User: An exposed tryptophan stands out on the helical surface of my target, a PE domain-containing protein from Actinomycetes. How does my 68-residue minibinder sit against it?

Target sequence: MPTFEDPAADADEVQTALRALAHATRSIDDPREIYSVLGSLTAALASMSQSLHQIATFHDDGPRKSEWMPEASAKARSASYRVSWDLHRAGEMLRQVGETVANAHVAEAMLAYHREFPEHSRSTTPAADHRIGL

Starting binder sequence: PNLSGITREELIIILKGEDFKDPALRRQFMKDGFPGLTIEEIDAYLAKIDAGEFTEEDLAEIKKFAAQ

Folding the sequences together gives this model.
Amino acid sequence: MPTFEDPAADADEVQTALRALAHATRSIDDPREIYSVLGSLTAALASMSQSLHQIATFHDDGPRKSEWMPEASAKARSASYRVSWDLHRAGEMLRQVGETVANAHVAEAMLAYHREFPEHSRSTTPAADHRIGL
Amino acid sequence: PNLSGITREELIIILKGEDFKDPALRRQFMKDGFPGLTIEEIDAYLAKIDAGEFTEEDLAEIKKFAAQ
Repeated sequence: MPTFEDPAADADEVQTALRALAHATRSIDDPREIYSVLGSLTAALASMSQSLHQIATFHDDGPRKSEWMPEASAKARSASYRVSWDLHRAGEMLRQVGETVANAHVAEAMLAYHREFPEHSRSTTPAADHRIGL
Repeated sequence: PNLSGITREELIIILKGEDFKDPALRRQFMKDGFPGLTIEEIDAYLAKIDAGEFTEEDLAEIKKFAAQ
């Protein structure tokens, strides 16, 4: 259950959900689910990028950072700027990943999935759907 | 990152850290923090830092190019 108030708990839920998604996508039985999955992942990547930038921004916020680390050494303050740099870069990388997934999502919207099930002629083998992959 | 509040000591500690032996990462850090600087200017300031010649006046100058 997302809390919207407890970032550590919400991050734990993200980790669990991503592990489940990685498992669920190993064998997609109904390709019509792909459009929804890509749409949800596009939004998730944007939210993750935003979250990383927001965390990085705490490390840019001198007054607020000083309230929590009032006697921080020069090394600790340097580490804080390094965290900000890494997380802003990671957020930008995720934004670009999100654009790529969004392009795939748009292309996926152009597909029409239809499996022919004539009652008279298709009894010998259920057609194996092609799998998305290499 | 917003480096407008960074001190001279903090910047030197970061740029002389073991993670920044790679010149491309050093340049990237400087470009991200001070996007108005050219690569040539960045290299010149990095050389001053490595030579121990980077001054408070140098810091004040590059802060004019800090991201907001």

Advisor: That tryptophan, W85, is surrounded by binder P1, F20 and the helix 2 residues L25, Q28, F29 and D32. The binder's opening loop meets target D60 and Y81, while helix 1 lies against target A74, R77 and S78. Binder E10 and D19 form salt bridges with target R77 and R82, respectively. All structures here are computer models, and the effects on binding are predicted from them, not measured.

User: What does F29W do?

Advisor: Predicted binding is reduced. Binder F29 rests against target W85, and with tryptophan in its place the binder has no reliably modelled position on the target. The larger ring may not fit, though there are no trustworthy new contacts to confirm that.

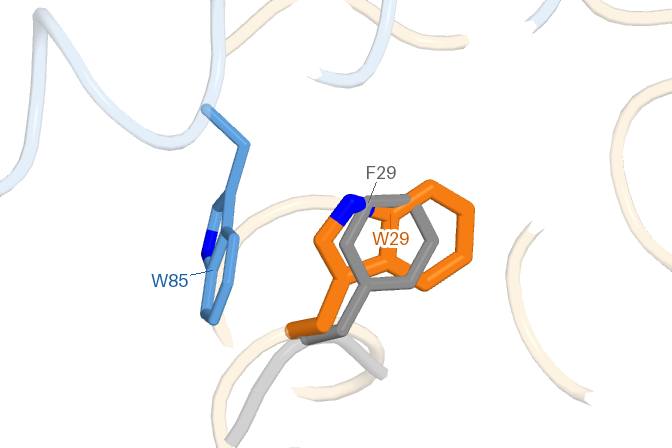
F29W beside target W85, with the old side chain gray, the new one orange and the target blue. Here and below, any dashes link polar atoms that lie close in one sampled model; some don't hold up in repeat predictions, and the text doesn't count them.

User: How about E10D/D19R?

Advisor: This variant is computed to be unfavorable, and its placement is uncertain. One substitution shortens the acid paired with target R77, and the other puts a positive charge where an acid pairs with target R82. Lost reach and repulsion are both plausible, but their effects cannot be separated.

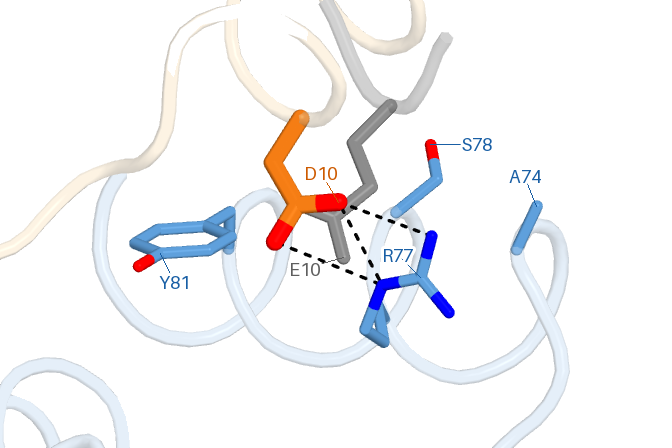
E10D with target A74, R77, S78 and Y81.

User: And D19Y?

Advisor: Predicted binding is essentially unchanged, so the starting design remains the baseline. The salt bridge to target R82 goes, but the tyrosine lies against R82 and W85 and hydrogen-bonds to target D86. These contacts, with gains elsewhere such as binder I14 reaching R82, may offset the loss.

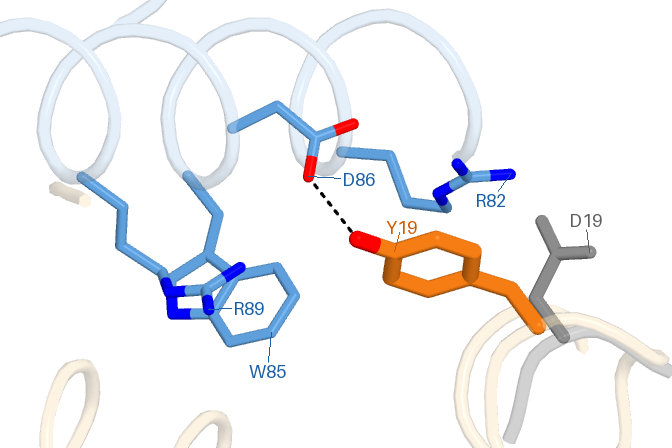
D19Y among target R82, W85, D86 and R89.

User: What happens with D19K/F29L?

Advisor: Predicted binding is weaker, and no dependable arrangement of the complex emerges. Lysine brings a like charge toward target R82, while leucine removes the aromatic ring beside target W85. Either substitution could be responsible.

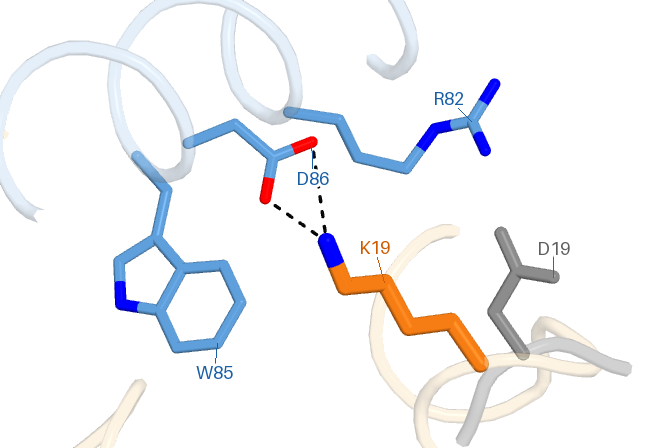
D19K near target R82, W85 and D86.

User: What about F20E?

Advisor: It makes little difference to predicted binding and is not kept. Binder F20, in the loop after helix 1, leans on target R82 and W85, whereas glutamate finds no lasting partner. The contacts do not explain why losing that packing costs so little.

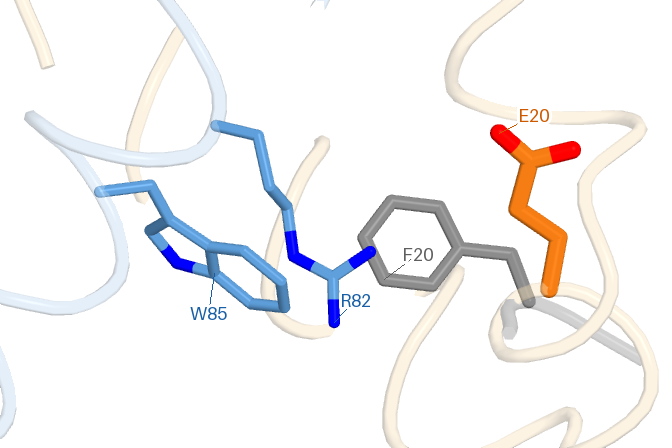
F20E with target R82 and W85.

User: How does N2E/D32N fare?

Advisor: Predicted binding is reduced, and the binder cannot be placed with confidence. In the baseline, binder N2 touches target D60 and hydrogen-bonds to it through the backbone, so an acid here may be repelled. Binder D32 hydrogen-bonds to target W85, and neutral asparagine may be a poorer acceptor for the indole NH. Neither explanation is tested separately.

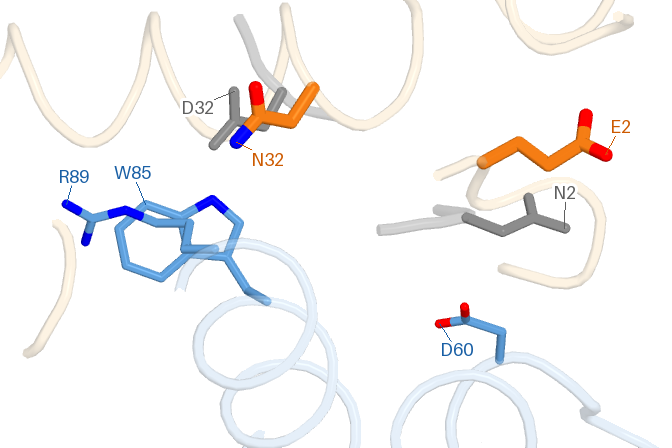
D32N and N2E with target D60, W85 and R89.

User: What does I14H/F29W give?

Advisor: The pair is computed to be unfavorable, with no reliable bound structure. Histidine puts a polar ring where binder I14 meets target S78, and tryptophan again adds bulk beside target W85. Since F29W is unfavorable alone, this says little about I14H.

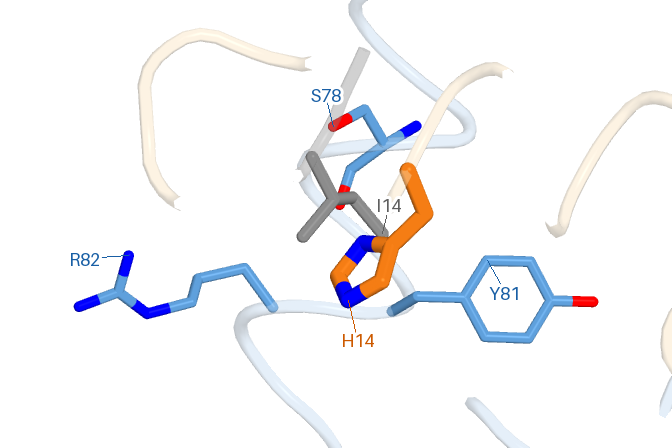
I14H beside target S78, Y81 and R82.

User: And G17E?

Advisor: Predicted binding is much stronger, and this variant becomes the baseline. Binder G17, in the loop after helix 1, has no persistent target contact, but glutamate reaches target R82 and forms a salt bridge. Binder D19 keeps its own bridge to R82, though it no longer packs against it.

Arginine's broad guanidinium group can engage several carboxylates, so the added charge pairing probably drives the gain. Binder N2 also gains a hydrogen bond to the backbone of target D60, and binder E10 now touches target A74.

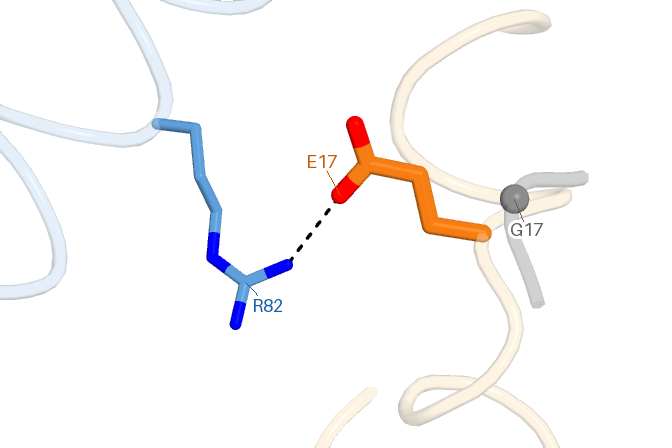
G17E with target R82.

User: What about E18D/E56D on that baseline?

Advisor: Predicted binding is improved, and both substitutions are carried forward with G17E. Binder position 18 is in a loop and 56 is in helix 4, and neither holds a target contact before or after. Each acid gets shorter while keeping its charge, and the contacts leave the gain unexplained.

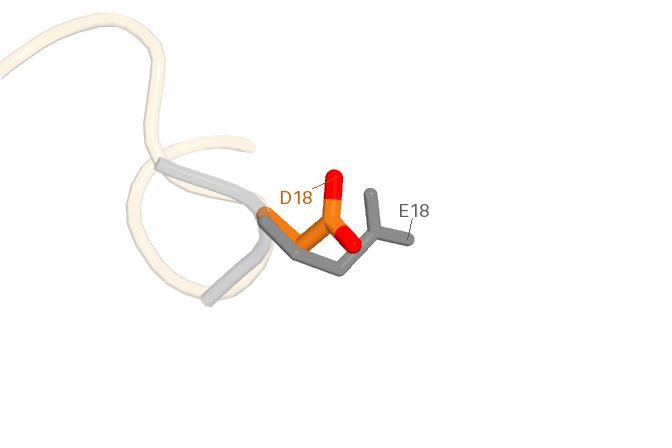
E18D, with no target residue close enough to draw.

User: How does L3A compare?

Advisor: Predicted binding is about the same, so leucine stays. Alanine still touches target Y81, and binder P1, I14 and F29 now meet that ring too. However, the baseline's backbone hydrogen bonds from binder G5 to target R77 and Y81, and from binder I6 to Y81, disappear. The new packing may balance those losses.

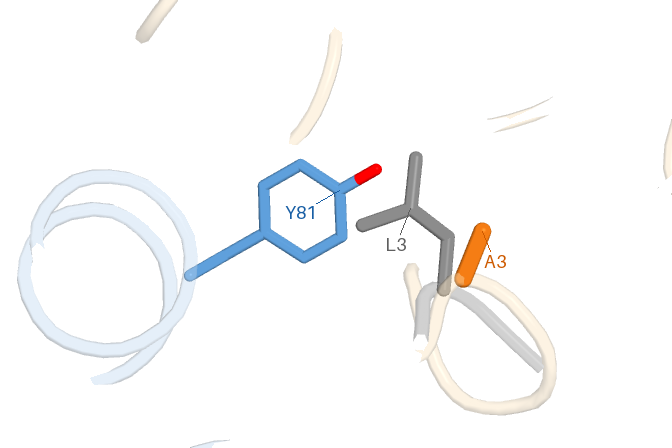
L3A beside target Y81.

User: What is the effect of E10R/D32N?

Advisor: Predicted binding is greatly reduced, leaving no credible docked arrangement. Binder E10 normally pairs with target R77 and also contacts A74 and S78, so arginine would replace attraction with repulsion. That is a likely contributor, but D32N also alters a hydrogen-bond partner of target W85 and may share the blame.

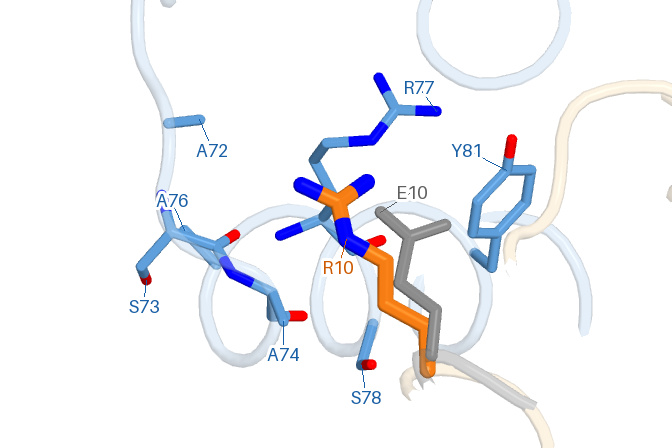
E10R laid onto the earlier design's pose, near target residues including A74, R77, S78 and Y81.

User: And G5N/E10D?

Advisor: Here predicted binding is weaker. Aspartate preserves the salt bridge to target R77 and the backbone hydrogen bond with S78, but loses touch with A74. Asparagine at binder position 5 only grazes target Y81, giving up glycine's backbone bonds to R77 and Y81. Either loss could matter, and extra packing by binder P1 and I14 apparently does not compensate.

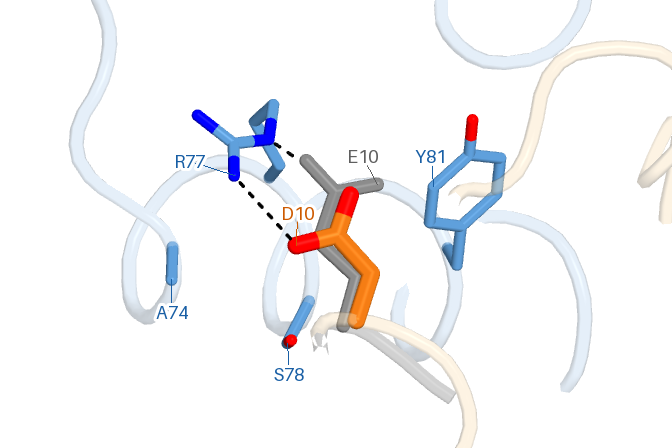
E10D alongside target A74, R77, S78 and Y81.

User: What does I13W do?

Advisor: It is computed to be strongly unfavorable. Binder I13 nestles against the small target residues A74 and S78. Tryptophan contacts target K75 instead, and binder E9 also loses A74. This suggests the ring is too large for the space and disturbs how helix 1 sits.

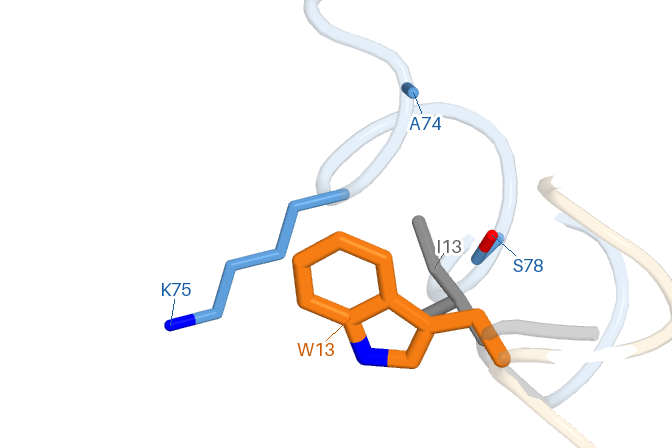
I13W with target A74, K75 and S78.

User: How about G5I?

Advisor: Predicted binding is reduced. Isoleucine merely brushes target G62 and Y81. Glycine's backbone hydrogen bonds to target R77 and Y81 vanish, as does the bond from neighboring binder I6 to Y81. Asparagine also loses the position 5 bonds, so the loop may depend on glycine's small size or backbone freedom.

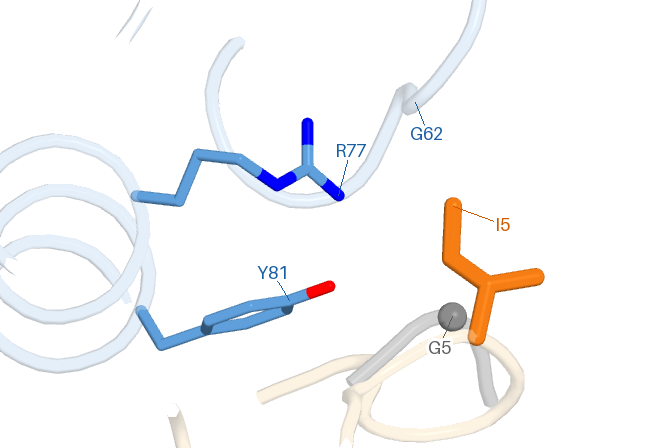
G5I near target G62, R77 and Y81.

User: What happens with D19E?

Advisor: Predicted binding is effectively unchanged, and the baseline keeps aspartate. Both acids form the salt bridge with target R82, suggesting that this loop accommodates either length. Added contacts from binder P1 to target S84 and binder I14 to R82 bring no clear benefit.

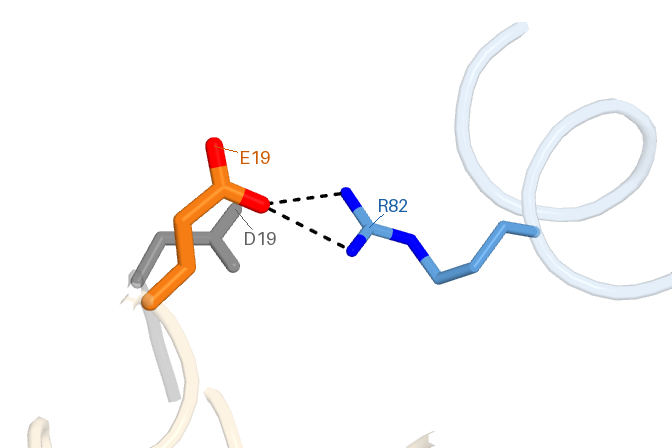
D19E beside target R82.

User: And N2S/Q28E?

Advisor: The combination is computed to be unfavorable. Glutamate at binder position 28 stays against target W85 and adds a salt bridge to R89. Serine at position 2, however, only skims target D60 and Y81, losing asparagine's hydrogen bonds with D60. That loss may outweigh the new bridge, although neither substitution is examined alone.

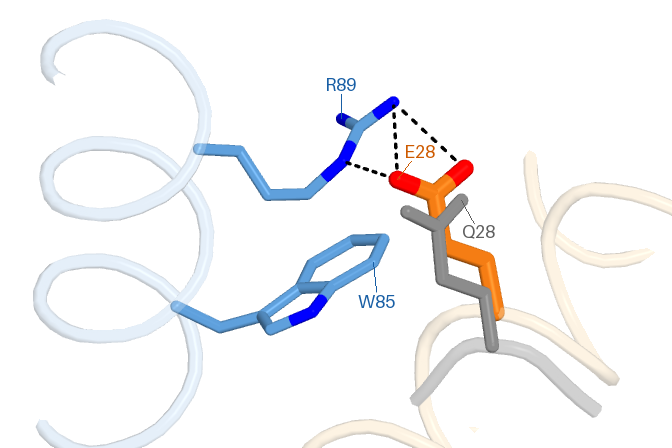
Q28E with target W85 and R89.

User: What does L3F give?

Advisor: Predicted binding is stronger, so L3F joins the baseline. Like leucine, phenylalanine sits against target Y81. Meanwhile binder P1 gains contact with target H88, and binder Q28 leaves target W85. Because alanine performs about as well as leucine here, the gain may reflect aromatic packing or a shift of the loop more than a steady reward for size.

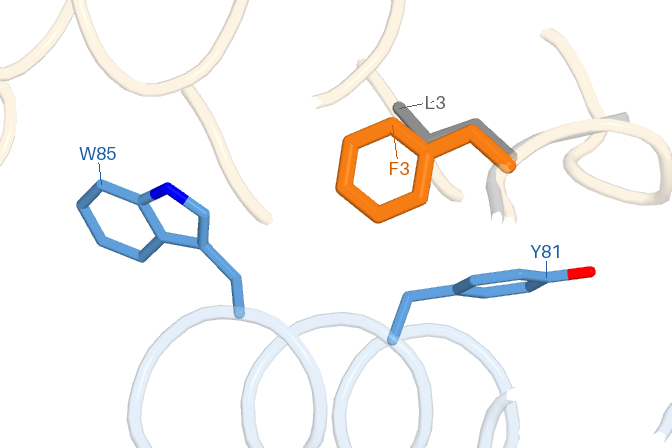
L3F near target Y81 and W85.

User: What does F29W do on this baseline?

Advisor: Predicted binding is much weaker, so phenylalanine stays. Where F29 touches only target W85, tryptophan also reaches Y81 and R82, and binder Q28 regains W85. Yet binder G5 loses its backbone hydrogen bond to target R77. The ring may crowd the interface despite touching more of it, which would also fit its unfavorable result in the starting design.

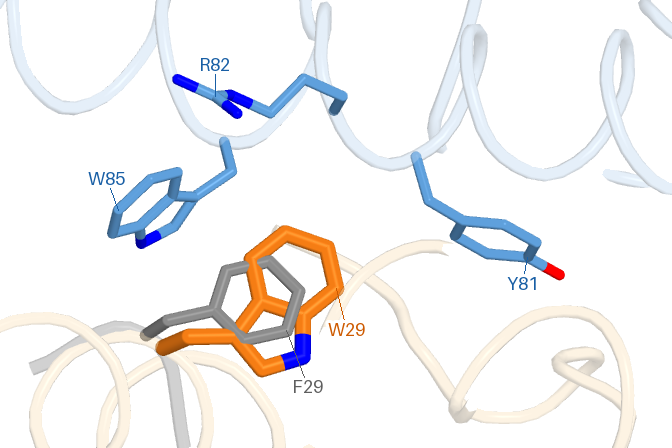
F29W among target Y81, R82 and W85.

User: Which design comes out best overall?

Advisor: It is the one carrying L3F/G17E/E18D/E56D. Its predicted binding is much stronger than that of the starting design, and its interface is modelled with confidence.

Final binder sequence: PNFSGITREELIIILKEDDFKDPALRRQFMKDGFPGLTIEEIDAYLAKIDAGEFTDEDLAEIKKFAAQ

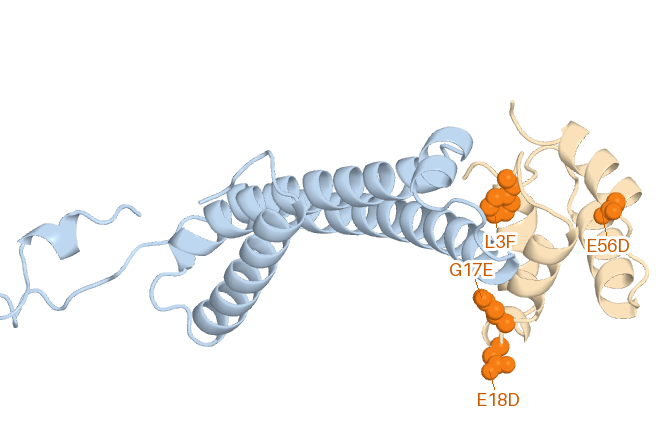
The whole final complex, with the target pale blue, the binder pale orange and side chains that differ from the start as orange spheres.

User: So what does this target want from a binder?

Advisor: The predictions favor acids facing the target's arginines: binder E10 at R77, and E17 with D19 at R82. The glutamate at 17 brings the largest gain. Position 19 is more forgiving, accepting glutamate or, in the starting design, tyrosine. The aspartates at 18 and 56 help as a pair, for no evident interface reason.

They also favor well-fitted packing around the target's aromatic rings. Phenylalanine at binder position 3 suits Y81, while binder P1, F20, L25 and F29 surround W85 and D32 hydrogen-bonds to it, though F20 appears replaceable in the starting design. Binder I13 and I14 supply aliphatic packing near target S78. In the opening loop, the models support keeping glycine at 5, the backbone bond from I6 to target Y81, and the hydrogen bonds between N2 and target D60.

The predictions argue against tryptophan at binder positions 13 and 29 and a bulky side chain at 5. Positive charges at 10 and 19 also look best avoided, although that evidence comes only from paired substitutions.